Biochemist: A glutamate on a loop of XkdF, a phage-like element PBSX protein from an uncultured Caudovirales phage, is surrounded by side chains of our starting nanobody.

The target is: MATRSRIGVELEGGKVISVYCHHDGYISGVGTDLMEKFPNGTDSSEVEEYIKEGDRSSVDLSYKEWRDERCPPKRRETVSLFFDGDIEEYGYLYTAEGEWLVKKSGSQVERDPVPLAYVLSGTVNI

The nanobody starts as: DVQLVESGGGLVQPGGSLRLSCAASESISSNDLLAWYRQGPGEQRELVAVIFSGGNTYYADSVKGRFTISRDNAKNMVYLLMSNLRPEDTAVYYCNRIAYRPWGQGTQVTVSS

This is the structural model for those sequences.
Amino acid sequence: MATRSRIGVELEGGKVISVYCHHDGYISGVGTDLMEKFPNGTDSSEVEEYIKEGDRSSVDLSYKEWRDERCPPKRRETVSLFFDGDIEEYGYLYTAEGEWLVKKSGSQVERDPVPLAYVLSGTVNI
Amino acid sequence: DVQLVESGGGLVQPGGSLRLSCAASESISSNDLLAWYRQGPGEQRELVAVIFSGGNTYYADSVKGRFTISRDNAKNMVYLLMSNLRPEDTAVYYCNRIAYRPWGQGTQVTVSS
Repeated sequence: MATRSRIGVELEGGKVISVYCHHDGYISGVGTDLMEKFPNGTDSSEVEEYIKEGDRSSVDLSYKEWRDERCPPKRRETVSLFFDGDIEEYGYLYTAEGEWLVKKSGSQVERDPVPLAYVLSGTVNI
Repeated sequence: DVQLVESGGGLVQPGGSLRLSCAASESISSNDLLAWYRQGPGEQRELVAVIFSGGNTYYADSVKGRFTISRDNAKNMVYLLMSNLRPEDTAVYYCNRIAYRPWGQGTQVTVSS
């Protein structure tokens, strides 16, 4: 089941760059893949370089690789703005603290972004 | 705009205990998640503990069983009770809302014999 997501990284000064990810945006898809590829504690410059590759089909397949198409990252002025107004189903953000946060878009439950590790462990539902 | 001010740090011997406090300038009852973070010398700031408005708590593996986060919404306070402290717990401790900036000044905890 295809579920869209937005994947971002917090830059120095609190700004964010982010890309669209077309497939498997749910926790057991993109969530699991991001934590495996960039475990908490990863140097955020590695995640930044990954985001600079542009929009993606999946965590391991960029649009460039998939369609020979370049869709550069978008900028957000704050972490809050990255998570607000999101039309994708999931937002994943690698923070300057070296951890993933996740938020699911939806009108039924108002919830702050939560640490992805706690969602993956089943400790917190979103 | 809520300001969060950390206090209660100090010098403590290994195995000792310390309670950190976080005072909010305004009501914190609307904040679903509140947290303590810490940053050791030359290290990246890391999440230590999280508490929901409903009272559920989550801890980093390195502090599980030794630290307790709590909140008192009526007093606009968040606490971190630290027990059985180790030298590796030495850090500046910060209180903040999850996903919010900027950071406060923090409070220094030093665990040294």

Numbering sequentially along each chain, what surrounds it?

Structural biologist: Target E97 meets the nanobody's framework Y37, Q44, R45 and W103, plus CDR3's R101. Every structure and binding outcome here is computed, not measured.

Biochemist: In CDR2, Y58 rests against target Y118, T123 and V124. Would you estimate that Y58→I strengthens, weakens or preserves binding?

Structural biologist: Roughly preserves it, by this estimate. Isoleucine loses V124 but keeps the other contacts, so the ring seems dispensable. The starting design remains our reference.

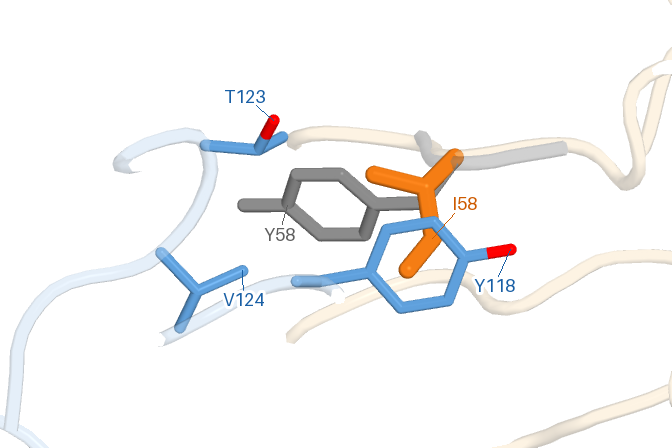
Y58→I beside target Y118, T123 and V124, with the old side chain gray, the new one orange and target residues blue. Throughout, dashed lines are the polar contacts of just the one model drawn; the text goes by what most predictions agree on, which may be fewer bonds.

Biochemist: Classify the predicted effect of Y58→F + A99→F on binding. CDR3's A99 touches target P113.

Structural biologist: Decreased, with no reliable pose. Phenylalanine may be too bulky at 99, but the mutations aren't separated. The reference stays.

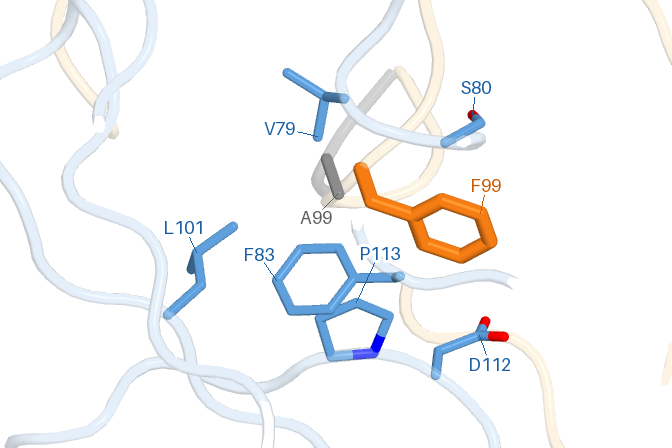
A99→F near target F83, L101 and P113.

Biochemist: CDR2's F52 lies against target V124. Is complex formation favoured or disfavoured by F52→L?

Structural biologist: Disfavoured in the prediction, so it is dropped. Without a dependable pose, the contacts can't say why.

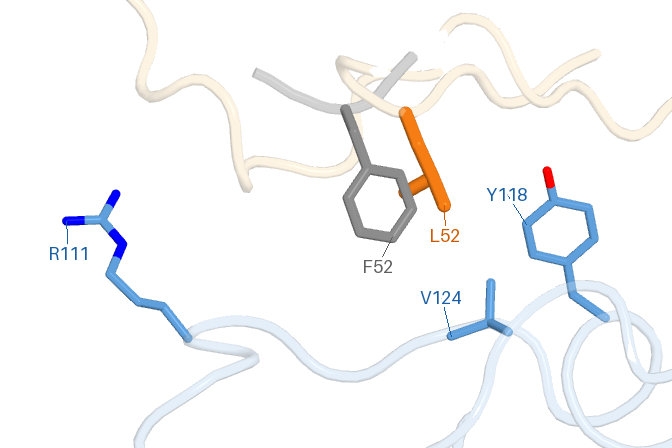
F52→L near target R111, Y118 and V124.

Biochemist: Consider D32→L in CDR1, where the aspartate grazes target R111 and D112. Does it raise, lower or preserve predicted binding?

Structural biologist: Preserves it, so the reference stands. Leucine only brushes D112, and removing a negative charge near that aspartate brings no evident benefit.

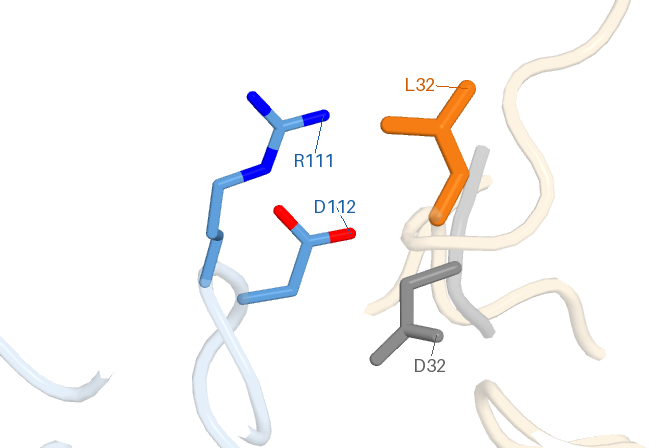
D32→L beside target R111 and D112.

Biochemist: CDR2's V50 scarcely reaches target Y118. Is the V50→T variant a stronger or weaker binder than the reference?

Structural biologist: Stronger, as modelled, and it becomes the reference. Threonine is about valine's size but carries a hydroxyl. It both packs against Y118 and hydrogen-bonds to it, which probably explains the gain. Nanobody Y37 also acquires a hydrogen bond to target E99.

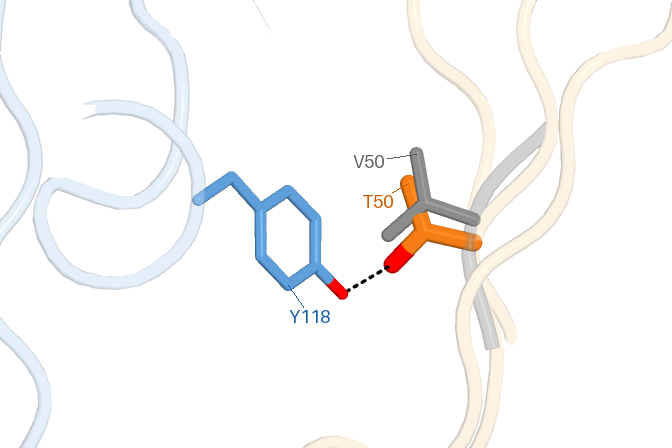
V50→T beside target Y118.

Biochemist: CDR3's I98 contacts target L101, and A99 now touches target F83 and P113. Does I98→Y + A99→M bring about stronger binding?

Structural biologist: No, predicted binding weakens sharply, and no credible pose emerges. Both side chains grow, so crowding is plausible, though neither can be singled out. Neither is kept.

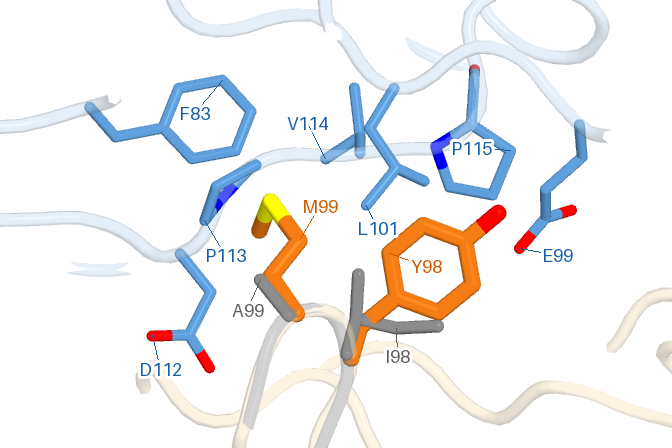
I98→Y + A99→M laid onto the earlier design's pose, near target F83, L101, P113 and P115.

Biochemist: CDR1's L33 packs against target V114 and makes a backbone hydrogen bond to D112. R101 forms salt bridges with target E10 and E97 and touches V79. What is your estimate for L33→I + R101→Y?

Structural biologist: It weakens binding greatly, by this estimate, leaving no trustworthy pose. Tyrosine can't form salt bridges, a likely cost, but this pair can't apportion blame. The reference holds.

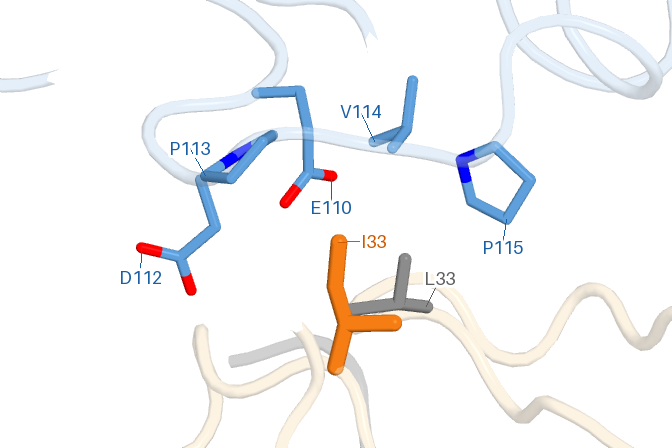
L33→I near target D112, P113 and V114.

Biochemist: With T50 in place, Y58 still contacts target Y118, T123 and V124. How would you classify binding with Y58→I now?

Structural biologist: Increased in the model, making this the reference. Isoleucine keeps Y118 and T123, while nanobody R97 loses a salt bridge to target D112, so the contacts don't explain the gain. Since this mutation was neutral earlier, it may depend on T50, which also touches Y118.

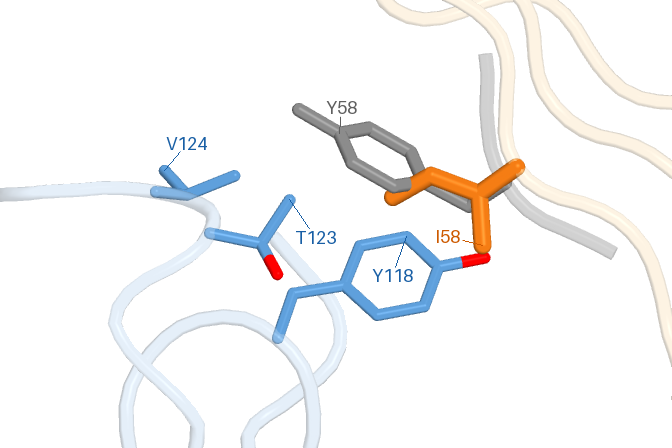
Y58→I beside target Y118, T123 and V124.

Biochemist: D32 sits near the like charge of target D112, and L33 rests on target V114. Does D32→L + L33→I favour complex formation?

Structural biologist: It is predicted to disfavour it, and is set aside. L32 hardly touches D112. I33 trades V114 for packing and a backbone hydrogen bond with D112, and T50 loses its hold on Y118. Those losses may outweigh relief of the charge repulsion.

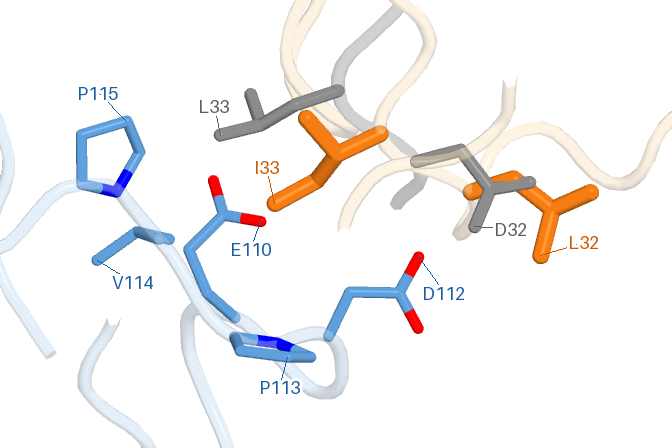
D32→L + L33→I near target D112, P113 and V114.

Biochemist: Consider F52→L again, with F52 now against both target Y118 and V124. Does it raise, lower or preserve binding?

Structural biologist: Preserves it in the prediction, so F52 stays. Leucine keeps V124 but loses Y118. The ring seems to matter less here than in the starting design.

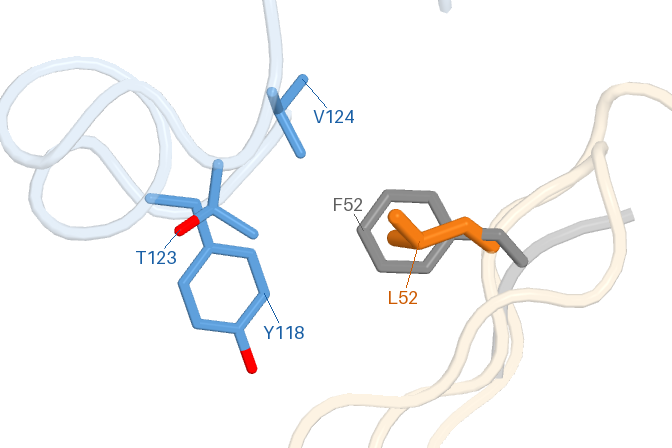
F52→L near target Y118, T123 and V124.

Biochemist: L33 contacts target V114, and CDR3's Y100 skims target D112. Is the L33→I + Y100→H variant stronger or weaker?

Structural biologist: Weaker, as computed, and not retained. Histidine likewise skims D112, while I33 again leaves V114 for D112, the more conspicuous change.

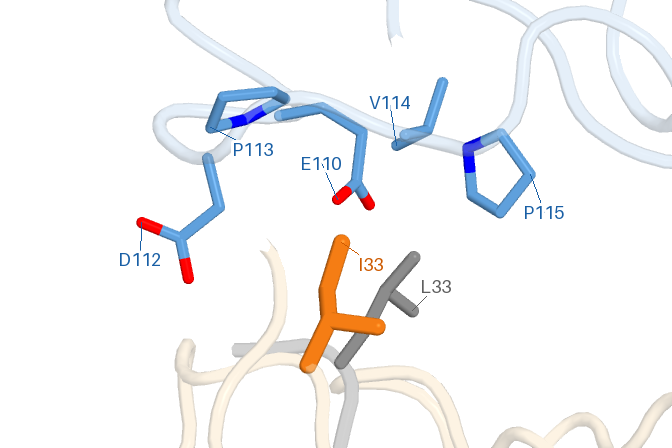
L33→I near target D112, P113 and V114.

Biochemist: Does L33→I alone, replacing that leucine on target V114, bring about stronger binding?

Structural biologist: No, modelled binding weakens, so L33 stays. I33 once more contacts D112 instead of V114, and T50 loses Y118. Isoleucine branches closer to the backbone than leucine, and that shape probably suits V114 less well despite similar hydrophobicity.

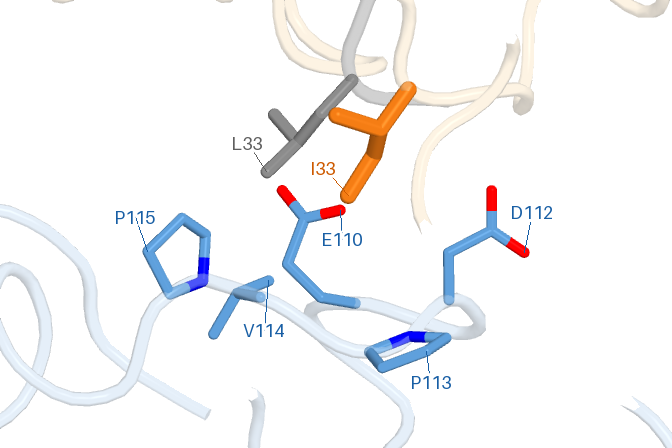
L33→I alone, near target D112, P113 and V114.

Biochemist: CDR1's S30 has no consistent target contact, and Y100 just grazes target D112. What is your estimate for S30→G + Y100→H?

Structural biologist: It strengthens binding, by this estimate, and becomes the reference. Neither new residue touches the target steadily, so contacts offer no explanation. Loop conformation could be involved, but neither mutation can take the credit alone.

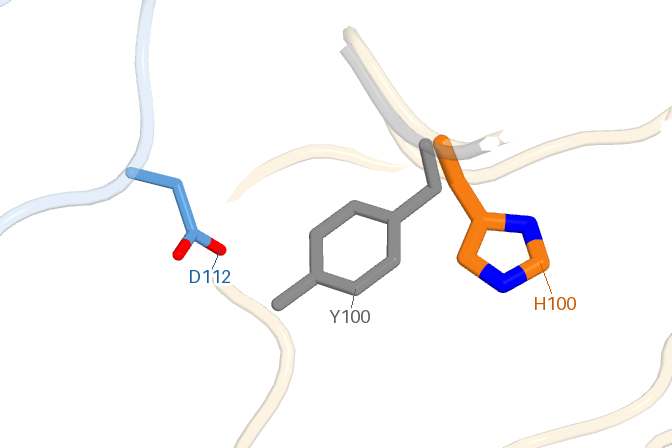
Y100→H near target D112.

Biochemist: CDR1's S29 and N31 also lack steady contacts. Classify the predicted effect of S29→A + N31→I on binding.

Structural biologist: Increased, and both are carried forward. A29 makes no lasting contact and I31 only brushes target D112, too little to account for the gain or assign it to either.

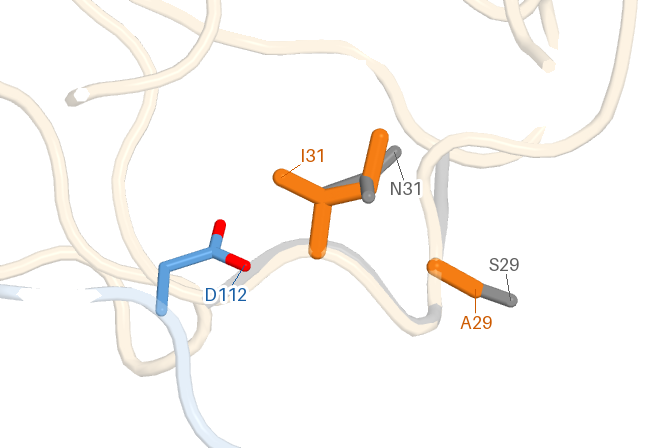
S29→A + N31→I near target D112.

Biochemist: I58 lies against target Y118 and T123. Is complex formation favoured or disfavoured by reverting, I58→Y?

Structural biologist: Disfavoured, as modelled, so I58 remains. Tyrosine touches the same residues, which suggests that the smaller aliphatic side chain simply fits better when T50 is present.

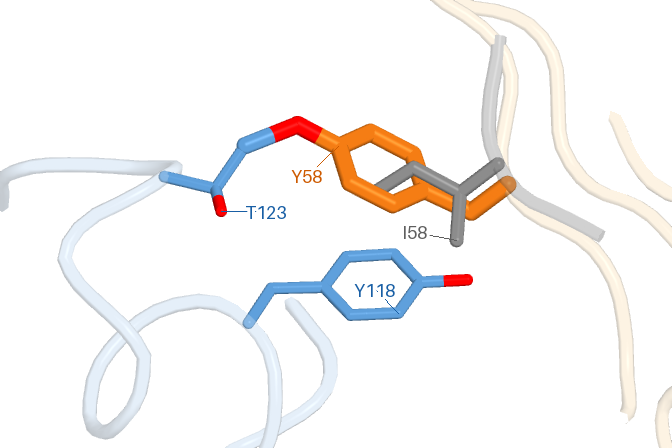
I58→Y beside target Y118 and T123.

Biochemist: Consider R101→Y alone, where arginine pairs with target E10 and E97 and touches V79. Does it raise, lower or preserve binding?

Structural biologist: Lowers it greatly in the prediction, so R101 stays. Tyrosine hydrogen-bonds to E10 and packs against E10, G14 and V79, but the salt bridges vanish. Nanobody Y37 also loses its bond to target E99, and I98 its packing on target P115. A neutral ring apparently can't replace a positive charge between glutamates.

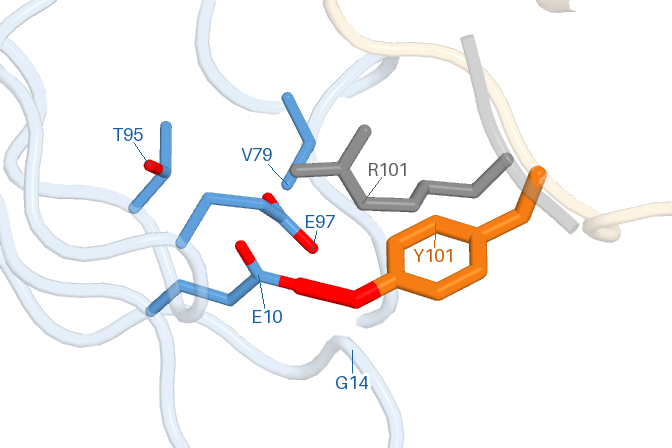
R101→Y among target E10, G14, V79 and E97.

Biochemist: Which design is best overall?

Structural biologist: The one carrying S29→A + S30→G + N31→I + V50→T + Y58→I + Y100→H. It is predicted to bind far better than the start, with a confidently modelled interface.

Its sequence is: DVQLVESGGGLVQPGGSLRLSCAASESIAGIDLLAWYRQGPGEQRELVATIFSGGNTIYADSVKGRFTISRDNAKNMVYLLMSNLRPEDTAVYYCNRIAHRPWGQGTQVTVSS

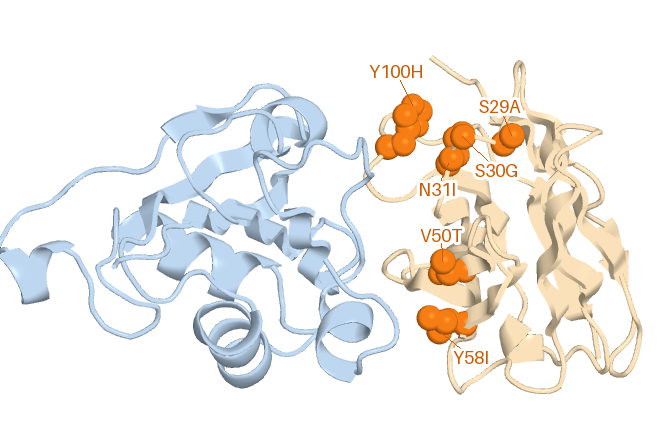
The whole final complex, with the target pale blue, the nanobody pale orange and side chains that differ from the start as orange spheres.

Biochemist: So what does this target want from a binder?

Structural biologist: The predictions favour positive charge facing its acidic residues, above all nanobody R101 at target E10 and E97. Nanobody R97 also pairs with target D112, and framework Y37, Q44, R45, L47 and W103 cover the target's A96, E97 and E99, though none of these was mutated.

Around target Y118, they favour a small hydrogen-bonding threonine at 50, combined with isoleucine at 58 and a hydrophobic residue at 52, where phenylalanine is the safer choice. Leucine at 33 suits target V114, while I98 and A99 cover the target's L101, P113 and P115. The peripheral mutations at 29, 30, 31 and 100 help in pairs, for unclear reasons.

They argue against tyrosine at 101, isoleucine at 33 and, more tentatively because it was tested only in combinations, extra bulk at 98 and 99.